Antibody substitutions against a HicB family antitoxin

The target is a type II toxin-antitoxin system HicB family antitoxin from Bilophila wadsworthia.

Target sequence: MVRYYYAAFIPDEESGFSIFCPDFPEVASQGETVEECIDMAAEAIALSVEEYVKARKPLPEPCRLEEARRRIEKELAELEAPAAGEILYQLISAPIVDLSSGASC

Starting antibody Fv, with each chain numbered sequentially: VH: EVQLVESGGGLVQPGGSLRLSCAASGFTLSDYTIHWVRQAPGKGLEWVAVVYVYIDTTNYADSVKGRFTISADTSKNTAYLQMNSLRAEDTAVYYCSRDGRIGAVGLAYWGQGTLVTVSS VL: DIQMTQSPSSLSASVGDRVTITCRASQDISFYLAWYQQKPGKAPKLLIYSYSKLQSGVPSRFSGSRSGTDFTLTISSLQPEDFATYYCQQYLSFSYPWTFGQGTKVEIK

The predicted pose of the binder on its target:
Amino acid sequence: MVRYYYAAFIPDEESGFSIFCPDFPEVASQGETVEECIDMAAEAIALSVEEYVKARKPLPEPCRLEEARRRIEKELAELEAPAAGEILYQLISAPIVDLSSGASC
Amino acid sequence: EVQLVESGGGLVQPGGSLRLSCAASGFTLSDYTIHWVRQAPGKGLEWVAVVYVYIDTTNYADSVKGRFTISADTSKNTAYLQMNSLRAEDTAVYYCSRDGRIGAVGLAYWGQGTLVTVSS
Amino acid sequence: DIQMTQSPSSLSASVGDRVTITCRASQDISFYLAWYQQKPGKAPKLLIYSYSKLQSGVPSRFSGSRSGTDFTLTISSLQPEDFATYYCQQYLSFSYPWTFGQGTKVEIK
């Protein structure tokens, strides 16, 4: 099973991108090209999914693009560090591991 | 503005217990990770523990594993470090810290620290 | 565990000097390297993240670079407020424990 989550690729001043995923705020990654950023985002999201499974918590529902933009703009304002260029938003596939053991609430 | 304020430090005998508090303001604790980092007098920094507040997942340094418990109470916007079976080598200033979220930022925000002294 | 070996342990310098501090990781940590400044009695302050990116409000005289697993903090022209202890730290995601270098004390000559 696969879900899709937005990742934002935020250009850095000299080169490359900082990667942020609004639905997984713990994702903190980076890449030099868009292709690399897609791979890095996918790997980071997969690691976060493993943590949700270990904790027996439901995965976040993927936010829509408009909400992703809003969250990114909020975070950049908090850092007082505007993006060095146009932010790229990409849907990233995340493989969903089996949760067959069922969560007890 | 983001602020972290530690409290609960003091003098305790070996084998004793203390609970440290980290009161957060300027952000919602449940959206972030909180770390504890300690510094023994005249020594360097040592990472102690992390809690992913939003999924309640934790990790610990081997030196404290099984003795320390990090936790969070989102209703009080406060994180805790429960320290049991304290040893002389646990004597340190304990800092709580929050990560930055965008830009792969390390430990961007720190409290002022609280001193724990473990001595007979 | 990833060990961070920092050198030198201390150095003496004058205002205006160029200061270089190095940090070696025991294994690949990609770009996940931060530098902190700490003054006596104060909490550490983040200077640099992602080995070369300046935190907001940090003067441009601070810079960071990387060659493989070797990382360098440079202060191009030391100022009176820069006399402090500096730490490197790896923060590779989900790779715990996070670890610090042993620190470098920069003292006035």

All structures here are computed, and every binding outcome is predicted from them rather than measured.

1. Would a variant with VH Y52L, VH I55F and VL S93Y be a stronger or a weaker candidate for binding the target? Prediction: Weaker, it seems. In the parent sequence, initially the starting antibody, VH Y52 rests against target E26, and VH I55 meets target E51, Y52 and K57, both from CDR-H2. VL S93 has no steady partner. The variant cannot be placed reliably on the target, no single substitution can be blamed, and the parent sequence stays.

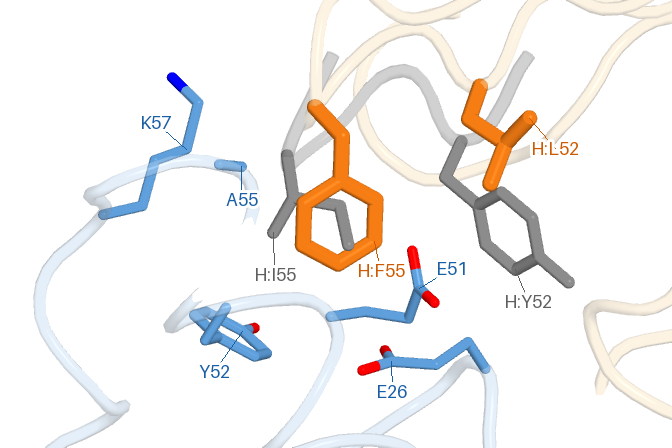
VH I55F and Y52L near target E26, E51, Y52 and K57, with old side chains gray, new ones orange and target residues blue. Here and below, any dashes link polar atoms that lie close in one sampled model; the text follows the consensus of the predictions, so the two can differ.

2. Would VH Y52F with VH I102V help or hurt the interaction? Prediction: Hurt. VH I102, in CDR-H3, lies against target E75 and a hydrophobic patch of I10, F20, L76 and L79. Valine may be too short to fill it, while phenylalanine removes the VH Y52 hydroxyl beside target E26. The model gives no dependable arrangement to tell these effects apart, and neither substitution is kept.

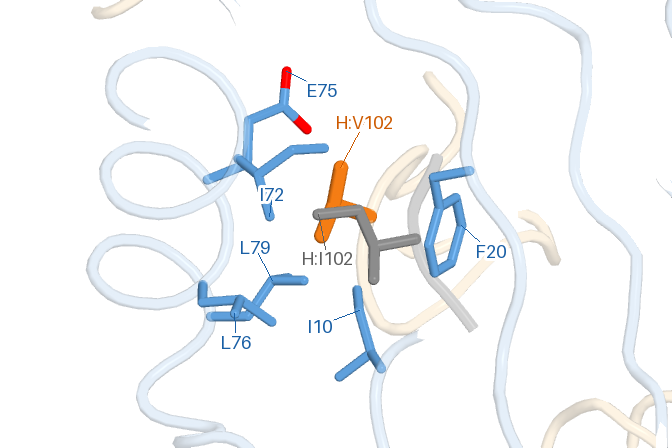
VH I102V with target I10, F20, E75, L76 and L79.

3. Is binding better after VH R98S, or not? Prediction: It is much worse. VH R98, in CDR-H3, forms a salt bridge with target E78. Serine has neither the charge nor the reach to replace it, and the modelled docking becomes uncertain. The bridge probably matters, although the arginine might also support the loop's shape. VH R98 stays.

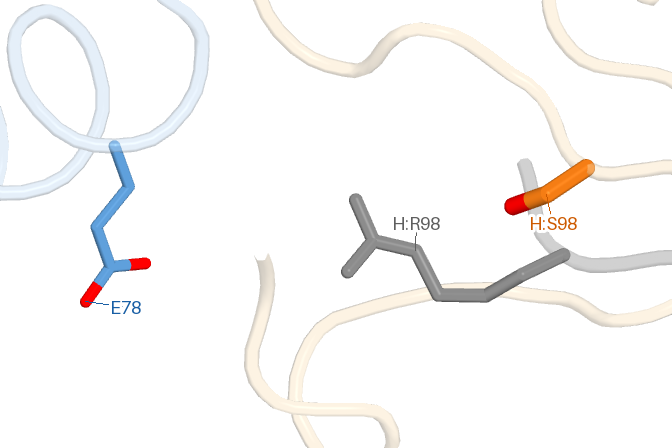
VH R98S with target E78.

4. Would VH Y52K with VL S93R strengthen the binder's grip? Prediction: Yes, greatly. Where tyrosine only leaned on target E26, VH K52 forms salt bridges with both E26 and E51. VL R93, in CDR-L3, brushes target E26 and A28, where serine had no lasting contact. Positive charge plausibly suits this acidic surface, though the gain belongs to the pair. This candidate becomes the parent sequence.

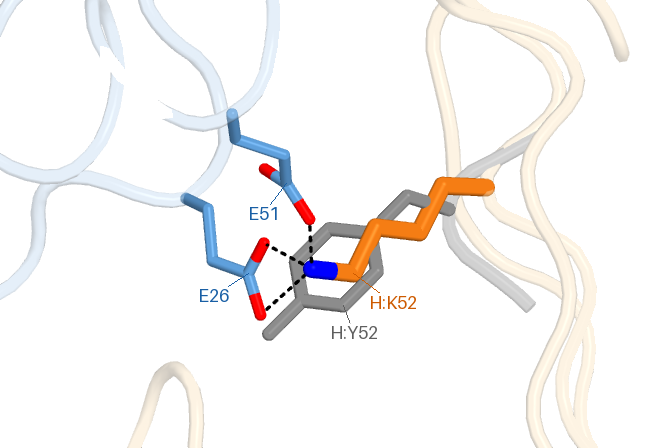
VH Y52K with target E26 and E51.

5. Would one anticipate the VH R101V variant to bind less well than the parent sequence? Prediction: No; one would anticipate better binding. The CDR-H3 arginine touches target P25 and forms a salt bridge with E75. Valine gives these up and settles against helix residues E75, E78 and L79. Meanwhile, VH Y109 gains a hydrogen bond to target E78, and VL R93 a salt bridge with E26. Compact nonpolar contact and these adjustments apparently outweigh the lost bridge. The substitution is carried forward.

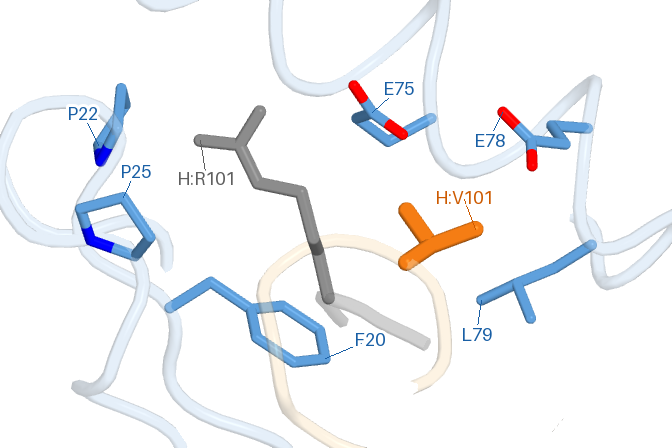
VH R101V with target P25, E75, E78 and L79.

6. Would the VL R93A variant be a stronger or a weaker candidate? Prediction: Far weaker, it seems. Alanine loses the arginine's salt bridge and side-chain contact with target E26, and finds no regular partner. A new backbone hydrogen bond between VH G103 and target P25 does not compensate. This lone substitution suggests that VL R93 is an important anchor, and it is retained.

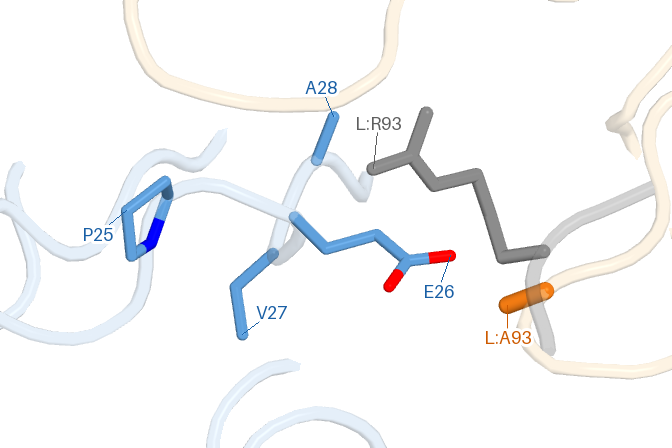
VL R93A with target P25, E26, V27 and A28.

7. Would VH A104G help or hurt the interaction? Prediction: Neither, really. The CDR-H3 alanine sits against target A28, whereas glycine only grazes A28 and P25. Neighbouring VH G103 gains a backbone hydrogen bond with target P25, perhaps offsetting the missing methyl group. The parent sequence keeps its alanine.

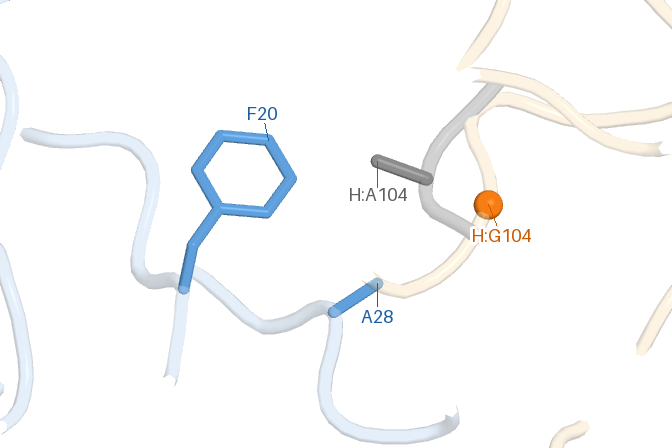
VH A104G with target F20 and A28.

8. Is binding better after VH Y32N and VL Y96H, or not? Prediction: It is worse. VH Y32, in CDR-H1, hydrogen-bonds to target E75, and VL Y96, in CDR-L3, lightly touches E26. Neither shorter replacement holds a contact. Target E78 also loses its bonds to VH R98 and Y109, and VH K52 loses some contact with E51. These losses likely outweigh new contacts from VH Y54 and Y109 to target Y52 and L79, respectively. Both substitutions are dropped.

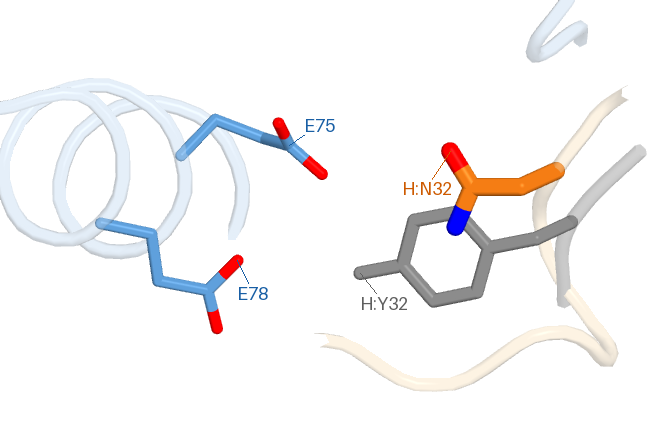
VH Y32N with target E75 and E78.

9. Would VH I102L, VL Y32N and VL R93S together strengthen the grip? Prediction: No, they weaken it. Leucine keeps the isoleucine's contacts with target F20 and E75. In CDR-L1, however, asparagine loses the tyrosine's hydrogen bond to the target A28 backbone, and VL S93 trades the E26 salt bridge for a hydrogen bond to that residue's backbone. The VL losses are the likelier cause, though the three substitutions cannot be separated. The parent sequence stands.

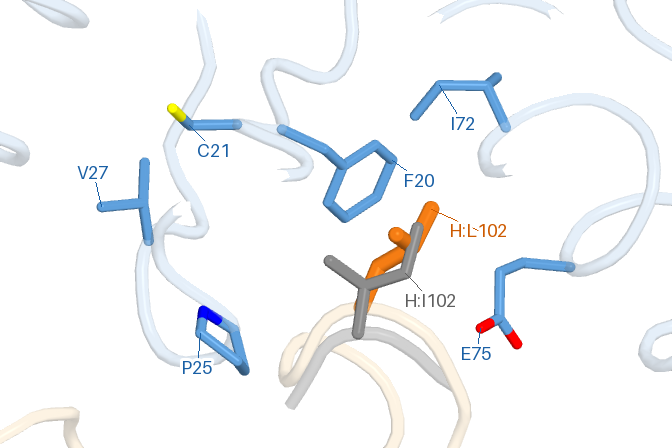
VH I102L with target F20, I72 and E75.

10. Would one anticipate the VH I55W variant to bind less well than the parent sequence? Prediction: Yes, much weaker binding is anticipated. Isoleucine nestles among target E51, Y52, A55 and K57, where a helix gives way to a loop. With tryptophan, no convincing complex emerges. Its broad rings may be too bulky for this site, so isoleucine remains.

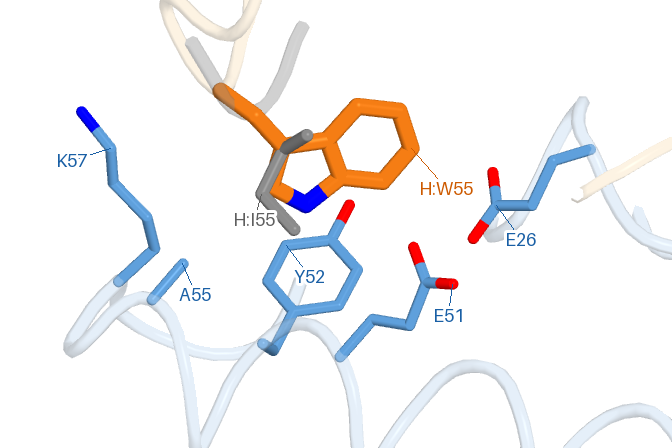
VH I55W with target E51, Y52, A55 and K57.

11. Would a variant with VH I55Y, VH Y109H and VL R93N be a stronger or a weaker candidate? Prediction: Far weaker, it seems. It puts another aromatic ring at VH 55, replaces the CDR-H3 tyrosine that hydrogen-bonds to target E78, and removes the charge facing E26. Its position on the target is too uncertain to read new contacts. The result agrees with the lone substitutions at VH 55 and VL 93 but says little about VH Y109H itself. None is adopted.

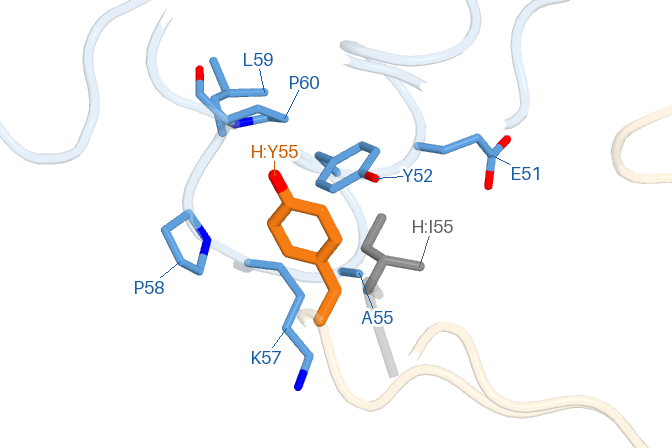
VH I55Y with target E51, Y52, A55 and K57.

12. Would VH A104T help or hurt the interaction? Prediction: Hurt. Threonine makes only faint contact with target A28, where alanine sat closely, and an added contact between VL F94 and target E51 does not make up for it. Since glycine is tolerated, the trouble may be threonine's branched, polar side chain, though the contacts do not settle this. Alanine stays.

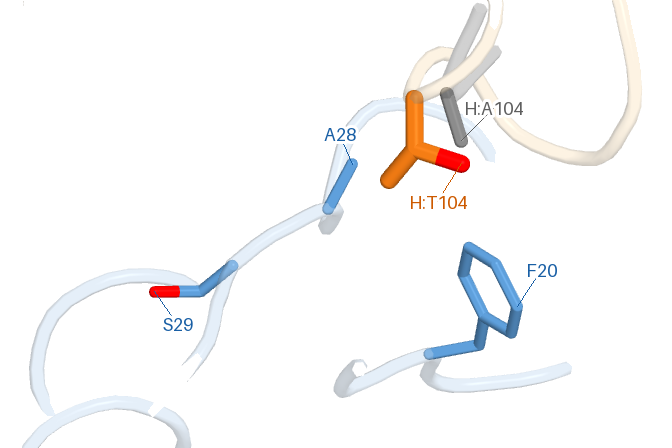
VH A104T with target F20, A28 and S29.

13. Is binding better after VH D31N and VL R93E, or not? Prediction: It is far worse. VH 31, in CDR-H1, only skims target P25 with either side chain. VL E93 hydrogen-bonds to the target A28 backbone, but the salt bridge is gone and a negative charge now lies near target E26. That reversal probably dominates, given the result with alanine alone. The parent sequence is unchanged.

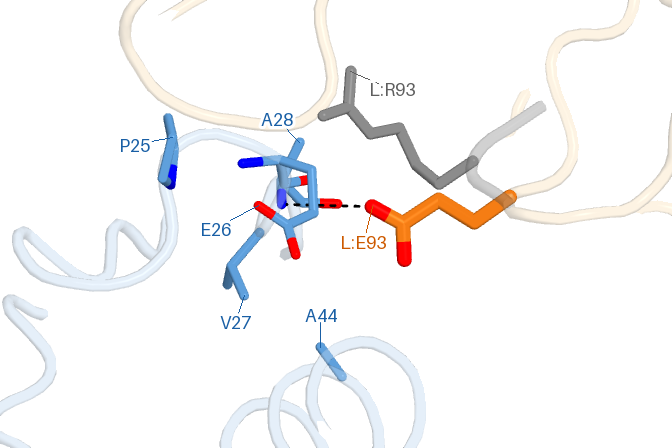
VL R93E with target P25, E26, V27 and A28.

14. Would VH Y32I with VH Y54D strengthen the grip? Prediction: No, they weaken it greatly. Isoleucine cannot make the VH Y32 hydrogen bond to target E75. In CDR-H2, aspartate gives up the tyrosine's contact with target P25 and hydrogen bond to E26, bonding instead to target Y52. VH R98 gains a salt bridge with target E75, but the VL R93 bridge to E26 and the VH Y109 bond to E78 disappear. Extra negative charge may unsettle this acidic region, although either substitution could be responsible. Neither is kept.

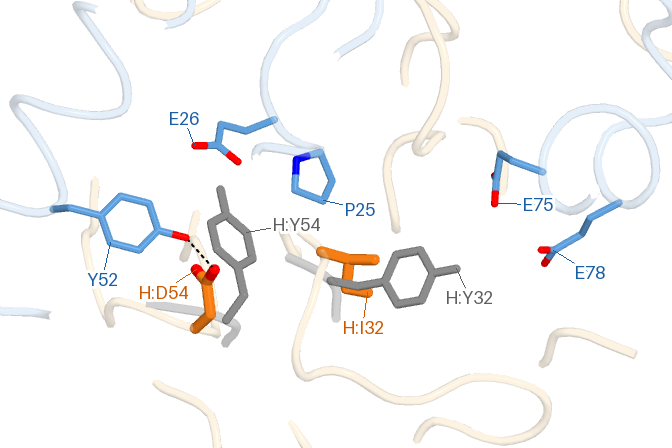
VH Y54D and Y32I with target P25, E26, Y52, E75 and E78.

15. Would one anticipate a variant with VH T33I, V101I and I102L to bind less well than the parent sequence? Prediction: No; one would anticipate much better binding. VH I33, in CDR-H1, presses against target E26, which threonine hardly reached. VH I101 leaves target E78 and L79 to lie against P25 and E75, forming a backbone hydrogen bond with P25. VH L102 extends beyond target F20 and E75 to I10, I72, L76 and L79, and its backbone hydrogen-bonds to E75. Fuller nonpolar contact seems to outweigh the hydrogen bonds lost from VH Y54 and Y109. Leucine showed no such spread in candidate 9, so credit goes to the combination, which is carried forward.

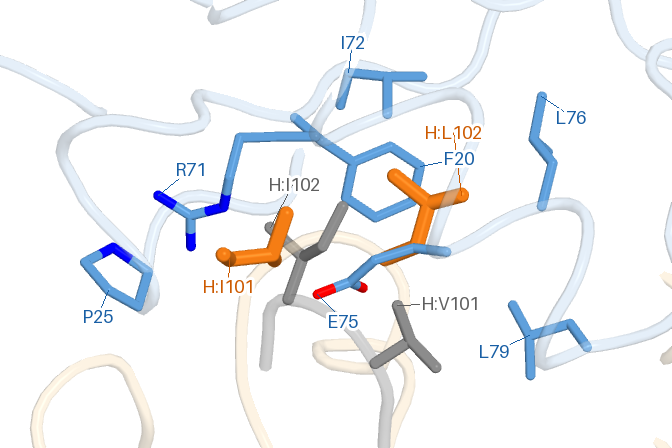
VH I102L and V101I with target F20, P25, I72, E75, L76 and L79.

Candidate 15 is the best overall, with a confidently modelled interface and predicted binding far better than the starting antibody's. It carries VH T33I, Y52K, R101I and I102L, and VL S93R.

Final sequence: VH: EVQLVESGGGLVQPGGSLRLSCAASGFTLSDYIIHWVRQAPGKGLEWVAVVKVYIDTTNYADSVKGRFTISADTSKNTAYLQMNSLRAEDTAVYYCSRDGILGAVGLAYWGQGTLVTVSS VL: DIQMTQSPSSLSASVGDRVTITCRASQDISFYLAWYQQKPGKAPKLLIYSYSKLQSGVPSRFSGSRSGTDFTLTISSLQPEDFATYYCQQYLRFSYPWTFGQGTKVEIK

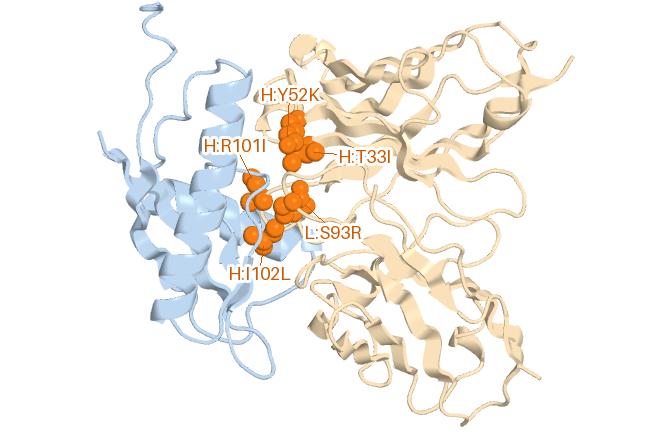
The final complex, with the target pale blue, the binder pale orange and side chains that differ from the start as orange spheres.

The predictions favor positive charges facing the target's glutamates: VL R93 at E26, VH K52 at E26 and E51, and VH R98 at E75 and E78. Lone substitutions support both arginines, while the lysine's evidence comes from a pair. VH 101 fares better with an aliphatic side chain, even at the cost of a salt bridge. Isoleucines at VH 33 and 101 are favored together with leucine at VH 102, which fills the hydrophobic patch around target F20, L76 and L79.

The predictions also favor keeping isoleucine at VH 55, alanine or glycine at VH 104 and, less certainly, the tyrosines at VH 32, VH 54 and VL 32. They weigh against aromatic bulk at VH 55, threonine at VH 104, removal of the anchoring arginines and, probably, new acidic side chains near target E26.